The target is protein GrpE from Candidatus Nomurabacteria, possibly a single domain of it.

Target sequence: MDENWRKGVEYIYSQMNTVFEEYGVKAVGEVGESFDPVIHQPVEMVPTDKKEEDHKVSSVVQKGYKLGERVLRPARVNLYEYKDGDK

Starting nanobody, numbered sequentially along the chain: QVQLQESGGGLVQPGGSLRLSCAASGSTSSIYLSGWYRQVPGKERELVATISRSGSTRFADSARGRFTISRGNAKNTVYLQMNNLKPEDTAVYYCWSFGRYAPNAVTWGQGTQVTVSS

Modelled complex:
């Protein structure tokens, strides 16, 4: 809407991240990561003709969070699936 | 709707080899990804290896060059060949699979113990 509303939302988001850091909560889920069944929950497979992209994260639908080794919420992600060799 | 049965764990001397097997049953044609995960006591859990339906593989740095992952001829069994084993490879190894046989379902095996000890 206007610039003041956007700045307000950004400030709230920043304060949430500060609280997460204080308690040791870290975000998980980044484009280009290799799939990890403990931290990722796949939503959709996206075709690719590049072998090097196979089962890498193509996009992050929703960030996840972990506390140490404990996954609080897995990241919801889309994954590449290489299809060229299976035609 | 996929069930996983692991085998091949055990006790082995440093420098030795083991081959883990993961037999899948049920809706196996729906599997996109399979792999192995391990839990070392007192340490972070680790994704060890992944194999896709197309045969693409990935490995943890700690496993690269020593481990290979493959699929059997019928494609319902996934193998983890572990060579030049070290004491730090001691862990419970879990087979896992992912596919569209149930929404958002990663299926896990019960785990098999690998112990590398002199």
């Amino acid at each position: 809407m206007d610039e003041n509303w956007r700045k307000g939302v950004e400030y709230i988001y920043s304060q949430m991240n500060t609280v997460f850091e204080e308690y040791g909560v870290k975000a998980v889920g980044e484009v280009g990561e290799s799939f990890d069944p403990v931290i990722h929950q796949p939503v959709e497979m996206v075709p690719t003709d590049k072998k090097e992209e196979d089962h890498k994260v193509s996009s992050v639908v929703q960030k996840g969070y972990k506390l140490g080794e404990r996954v609080l919420r897995p990241a919801r992600v889309n994954l590449y699936e290489y299809k060229d060799g299976d035609k | 709707q996929v069930q996983l049965q692991e085998s091949g764990g055990g006790l082995v001397q440093p420098g030795g080899s083991l081959r883990l097997s993961c037999a899948a049953s049920g809706s196996t044609s729906s599997i996109y990804l399979s792999g192995w995960y391990r839990q070392v006591p007192g340490k972070e859990r680790e994704l060890v290896a992944t194999i896709s339906r197309s045969g693409s593989t990935r490995f943890a740095d700690s496993a690269r060059g020593r481990f290979t992952i493959s699929r059997g001829n019928a494609k319902n069994t996934v193998y983890l060949q572990m060579n030049n084993l070290k004491p730090e490879d001691t862990a419970v190894y879990y087979c896992w699979s992912f596919g569209r046989y149930a929404p958002n379902a990663v299926t896990w095996g019960q785990g098999t113990q690998v112990t590398v000890s002199s």

All structures and binding effects here are predicted, not measured, and may be mistaken.

## Variant 1

The starting design, the first template, receives p.Ser52Arg + p.Ser54His + p.Arg58Asp in CDR2. Both serines hydrogen-bond to target Asp54, while Arg58 bonds to target Ser34, His55 and nearby backbone. The variant scores far below the template and is dropped. It cannot be docked reliably, perhaps because bulky replacements disrupt the bonds around target Asp54.

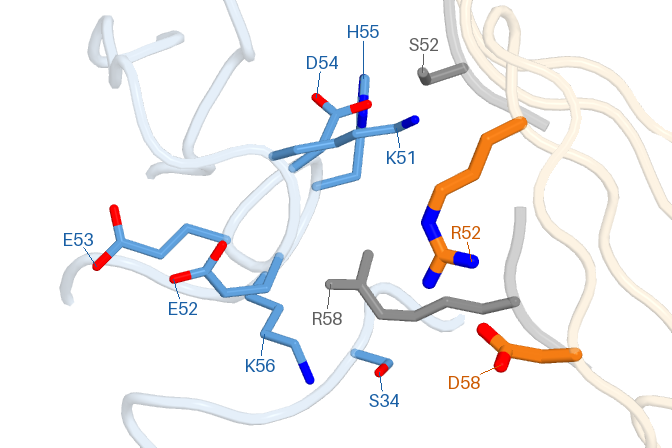
Binder p.Arg58Asp + p.Ser52Arg near target Asp54, His55 and Lys56, with old side chains gray, new ones orange and target residues blue. Dashes in these pictures mark polar contacts in a single prediction; the text goes by what most predictions agree on, which may be fewer bonds.

## Variant 2

In CDR3, p.Phe98Trp + p.Arg100Lys + p.Asn104Val replaces a phenylalanine resting on target Pro42, an arginine with no lasting contact and an asparagine against target Gln41. The modelled interface improves, and this becomes the template. Trp98 bonds to the backbone of target Pro42 and also covers Val43 and Met45. Lys100 forms a salt bridge with target Glu44, while Val104 only grazes the surface. The larger ring and the charge pair plausibly both contribute.

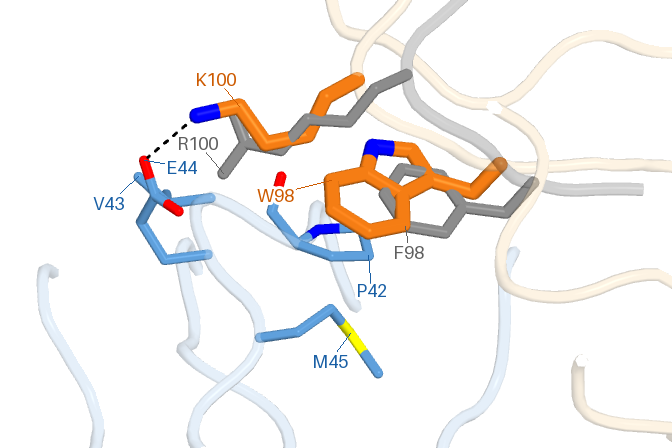
Binder p.Phe98Trp + p.Arg100Lys beside target Pro42, Val43, Glu44 and Met45.

## Variant 3

The mutations are p.Arg53Leu + p.Ser56Asp + p.Trp96Gln. Binder Arg53 pairs with target Glu81, Ser56 bonds to target Asp54, and Trp96 in CDR3 lies on target Phe35 and Pro37. The variant is predicted to bind far more weakly and is discarded. No dependable pose emerges. Losing a salt bridge, bringing two acids together and removing an aromatic ring could each be responsible.

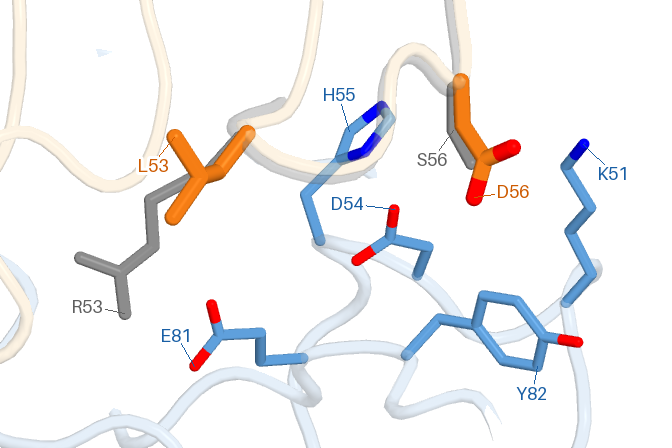
Binder p.Ser56Asp + p.Arg53Leu laid onto the template's pose, near target Asp54 and Glu81.

## Variant 4

Here p.Tyr32Leu + p.Leu33Ala + p.Arg58Gly alters CDR1 and CDR2. Binder Tyr32 touches target Met45, Leu33 touches target Phe35 and His55, and Arg58 lies along target His55 and Lys56. The variant comes out far behind in the prediction, so the template stays. Its placement is uncertain, possibly because shrinking all three side chains removes too much contact surface.

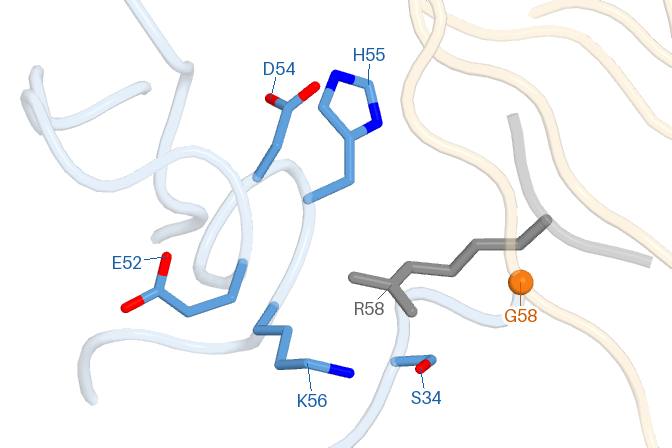
Binder p.Arg58Gly near target Asp54, His55 and Lys56.

## Variant 5

With p.Arg53Lys + p.Trp96Phe + p.Trp98Met, the binder changes its salt bridge to target Glu81 and the tryptophans on target Phe35, Pro37 and Pro42. The combination is expected to hurt and is not kept. Lys53 finds no stable partner, and Phe96 retains only target Pro37. Met98 reaches target Phe35 and Leu79 but cannot donate the indole's hydrogen bond. Binder Ser52 and Ser54 also release target Asp54, so the cost is probably shared.

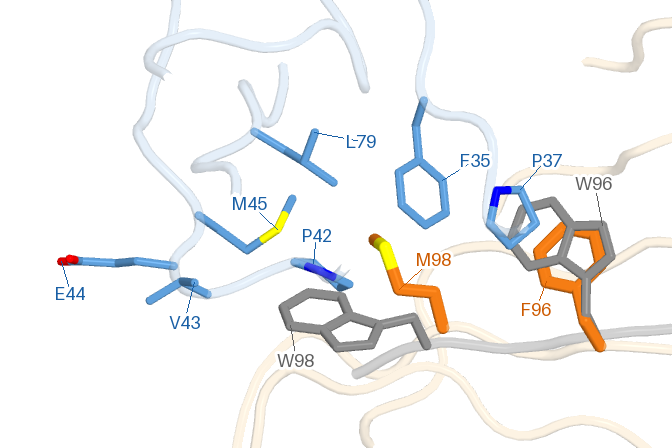
Binder p.Trp98Met + p.Trp96Phe among target Phe35, Pro37, Pro42 and Met45.

## Variant 6

The set p.Ser56Gly + p.Arg58His + p.Lys100Glu replaces binder residues that engage target Asp54, His55 and Glu44, respectively. The modelled interface deteriorates, and the template stands. Gly56 and His58 merely brush the target, and Glu100 loses the salt bridge. An acid there is probably a poor neighbour for target Glu44, though the lost CDR2 hydrogen bonds may matter as much.

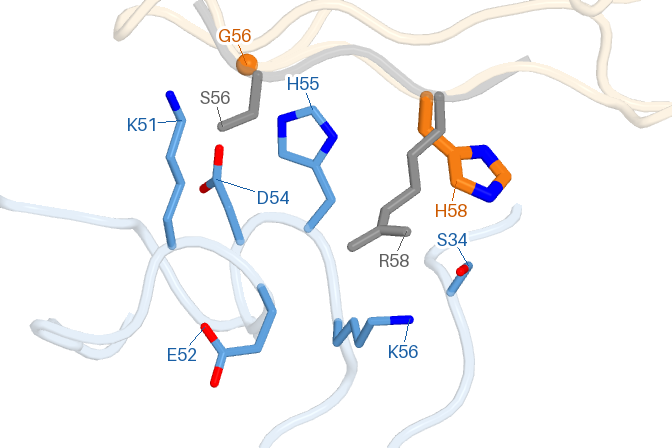
Binder p.Arg58His + p.Ser56Gly near target Ser34, Asp54 and His55.

## Variant 7

This variant carries p.Tyr32Leu + p.Arg58Glu + p.Trp96Tyr. Binder Tyr32 meets target Met45 and Trp96 meets target Phe35 and Pro37, while Arg58 bonds to target His55 and nearby backbone despite the like charge of Lys56. It scores far below the template and is set aside. Leu32 and Tyr96 keep the old partners, and Glu58 even gains a salt bridge with target Lys56. The backbone bonds from position 58 vanish, as does the bond from binder Tyr37 to target Asp36, but the contacts hardly explain so large a drop.

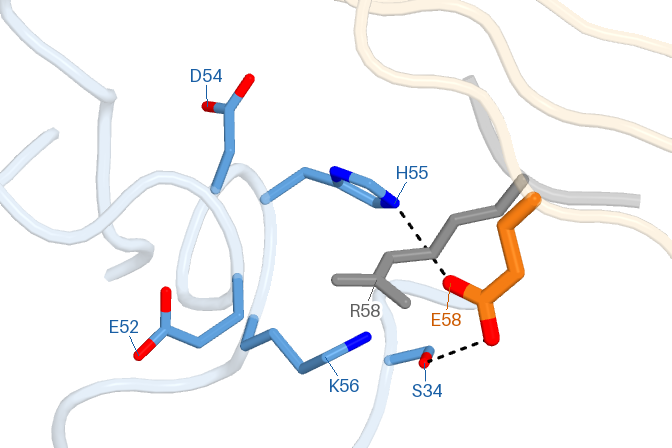
Binder p.Arg58Glu near target Ser34, His55 and Lys56.

## Variant 8

Alone, p.Tyr32Arg replaces the CDR1 ring that rests on target Met45. The variant scores about level with the template and is not adopted. Arg32 keeps that contact and adds a salt bridge with target Glu44. The bridge may add little because binder Lys100 already pairs with this acid.

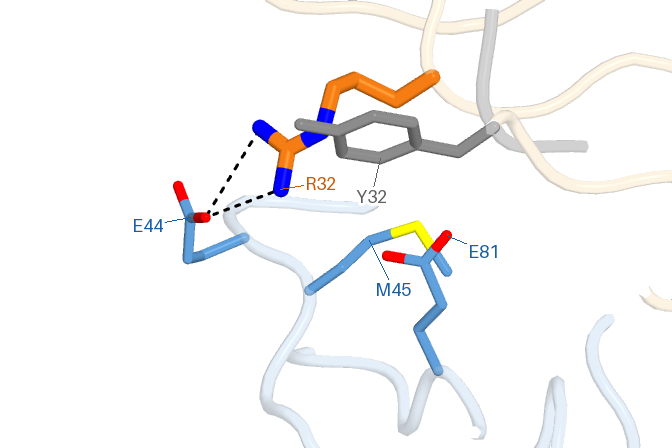
Binder p.Tyr32Arg near target Glu44, Met45 and Glu81.

## Variant 9

In p.Tyr32Trp + p.Arg53Asn + p.Ser56Asp, the outgoing binder residues contact target Met45, Glu81 and Asp54, respectively. Predicted binding is much weaker, and the template is retained. The model finds no convincing binding mode. As in variant 3, Arg53 is lost and an acid is placed by target Asp54, which makes both suspects without separating them.

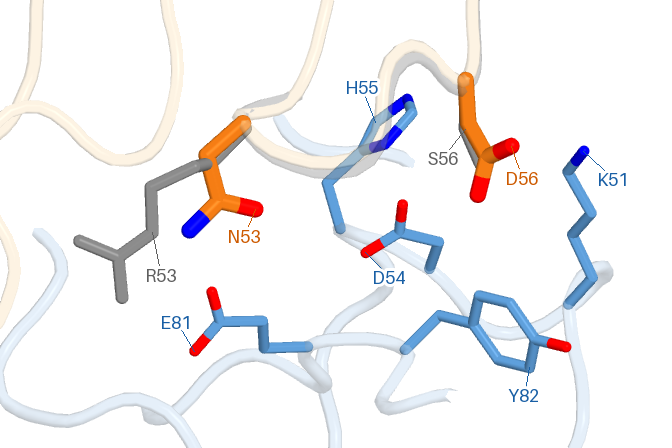
Binder p.Ser56Asp + p.Arg53Asn laid onto the template's pose, near target Asp54 and Glu81.

## Variant 10

The mutation p.Thr50Ser removes a methyl group from a CDR2 residue lying against target His55. It comes out ahead in the prediction and becomes the template. Ser50 hydrogen-bonds to that histidine, while binder Ser52 and Ser54 switch from target Asp54 to Glu81. The smaller side chain may let the loop settle more comfortably.

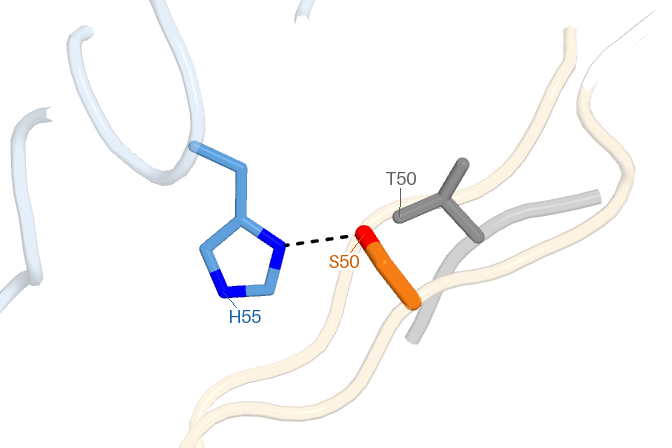
Binder p.Thr50Ser beside target His55.

## Variant 11

Next comes p.Ser54Arg + p.Gly99Val + p.Val106Ile. Binder Ser54 bonds to target Glu81, Gly99 has no regular partner, and Val106 sits on target Pro37. The variant is predicted to bind more tightly, and all three mutations carry forward. Arg54 keeps a backbone bond to target Glu81, reaches Asp86 and bonds to the backbone of Lys83. Ile106 extends to target Pro42, while Val99 stays unengaged. A long cation likely suits this acidic stretch, and a larger aliphatic group the prolines, though neither is tested alone.

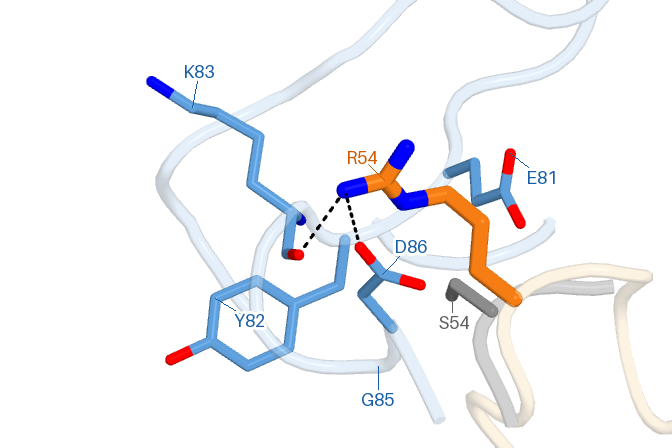
Binder p.Ser54Arg near target Glu81, Lys83 and Asp86.

## Variant 12

The template receives p.Ser56Arg + p.Tyr101Asn + p.Val104Thr. Binder Ser56 bonds to target Asp54 and His55, whereas Tyr101 and Val104 only skim target Glu44 and Gln41. The modelled interface deteriorates sharply, and the variant is dropped. Arg56 turns to the backbone of target Tyr82 and Asp84, and binder Ser52 and Arg54 no longer press against target Glu81. Asn101 and Thr104 make little or no contact, so disruption of CDR2 is the likelier cause.

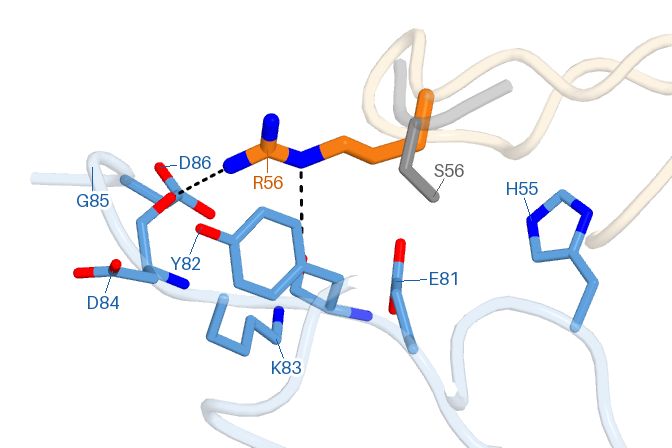
Binder p.Ser56Arg near target His55, Tyr82 and Asp84.

## Variant 13

The combination p.Ser50Thr + p.Arg54Ser + p.Tyr101Ser restores two starting residues and trims a tyrosine at the edge of target Glu44. Binder Ser50 bonds to target His55, and Arg54 spans target Glu81, Lys83 and Asp86. The variant scores below the template, which remains. Thr50 also bonds to target His55, so that bond does not require serine. Ser54 holds only target Glu81, and Ser101 touches nothing consistently. The shorter reach at position 54 may account for part of the loss.

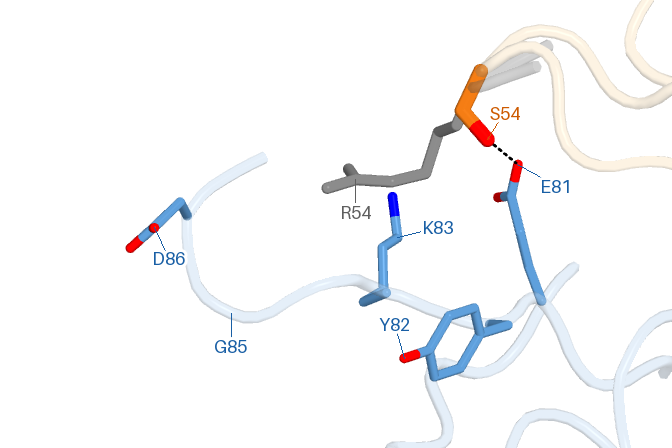
Binder p.Arg54Ser near target Glu81, Lys83 and Asp86.

## Variant 14

On its own, p.Ser52Val replaces a serine that lies between target His55 and Glu81 and hydrogen-bonds to the latter. The mutation is expected to hurt and is left out. Val52 touches both residues but cannot make that bond, and contacts loosen between binder Leu33 and target His55 and between binder Arg54 and target Glu81. This spot seems to prefer a small hydroxyl-bearing side chain.

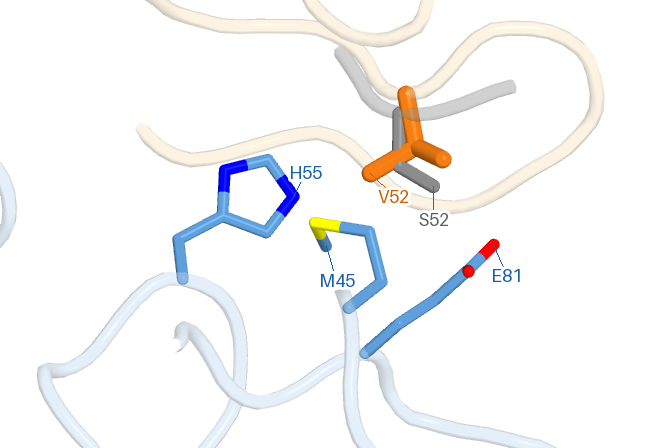
Binder p.Ser52Val near target Met45, His55 and Glu81.

## Variant 15

In p.Ile51Thr + p.Arg58Asn + p.Ala105Trp, binder Ile51 is only just in reach of target His55, Arg58 engages target Asp54 through Lys56, and Ala105 rests on target Gln41. The variant comes out behind in the prediction and is not taken up. Thr51 remains peripheral, and Asn58 keeps only target His55. Trp105 adds target Pro74, but binder Ile106 leaves target Pro42. The added surface apparently fails to offset these losses.

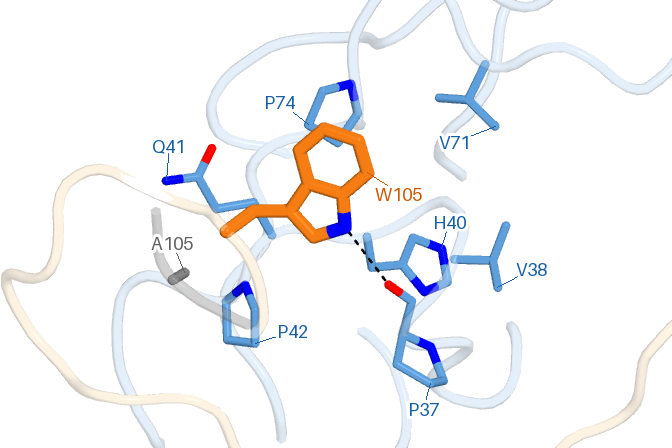
Binder p.Ala105Trp near target Gln41, Pro42 and Pro74.

## Variant 16

The single mutation p.Trp96Leu replaces the indole lying on target Phe35 and Pro37. The variant is predicted to bind far more weakly and is discarded. Leu96 touches only the proline, and contacts also fall away at binder Leu47, Ser52 and Ser56. The broad ring probably anchors the pose, consistent with the setbacks in variants carrying Gln, Phe or Tyr here.

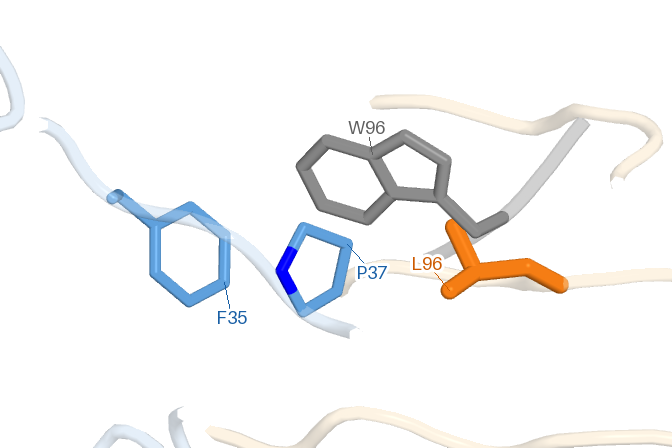
Binder p.Trp96Leu beside target Phe35 and Pro37.

## What the predictions favor

The best design is variant 11, which scores far above the start and has a confidently modelled interface. It carries p.Thr50Ser + p.Ser54Arg + p.Phe98Trp + p.Gly99Val + p.Arg100Lys + p.Asn104Val + p.Val106Ile.

Its sequence: QVQLQESGGGLVQPGGSLRLSCAASGSTSSIYLSGWYRQVPGKERELVASISRRGSTRFADSARGRFTISRGNAKNTVYLQMNNLKPEDTAVYYCWSWVKYAPVAITWGQGTQVTVSS

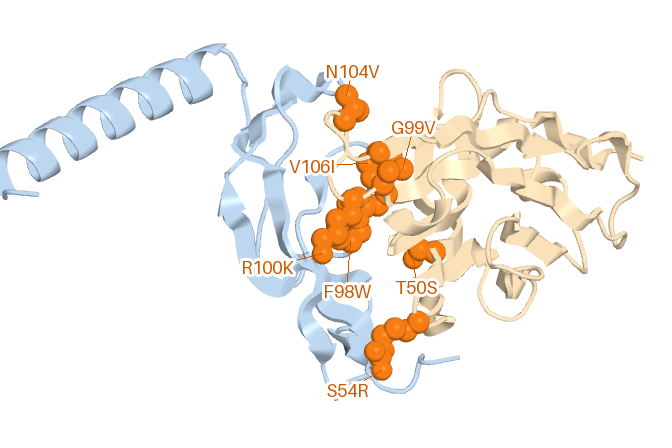
The whole final complex, with the target pale blue, the binder pale orange and side chains that differ from the start as orange spheres.

The predictions favor broad nonpolar cover for target Phe35, Pro37, Val38 and Pro42 through Met45. Binder Trp96 has the clearest support, joined by Trp98, Leu33, Ile106 and framework Tyr37, Leu47 and Trp108.

Around target Asp54, His55 and Glu81, they favor small hydrogen-bonding side chains: serines at binder positions 50, 52 and 56. Longer cations suit the margins, with binder Arg54 reaching toward target Asp86, Lys100 pairing with target Glu44, and Arg58 lying along target His55. Every variant that replaces Arg53 or Arg58 scores lower, though always alongside other mutations.

The changes to avoid are a smaller residue at binder position 96, loss of the hydroxyl at 52 and, less certainly, acids at 56, 58 or 100 or bulk at 56. An extra salt bridge does not by itself ensure tighter predicted binding.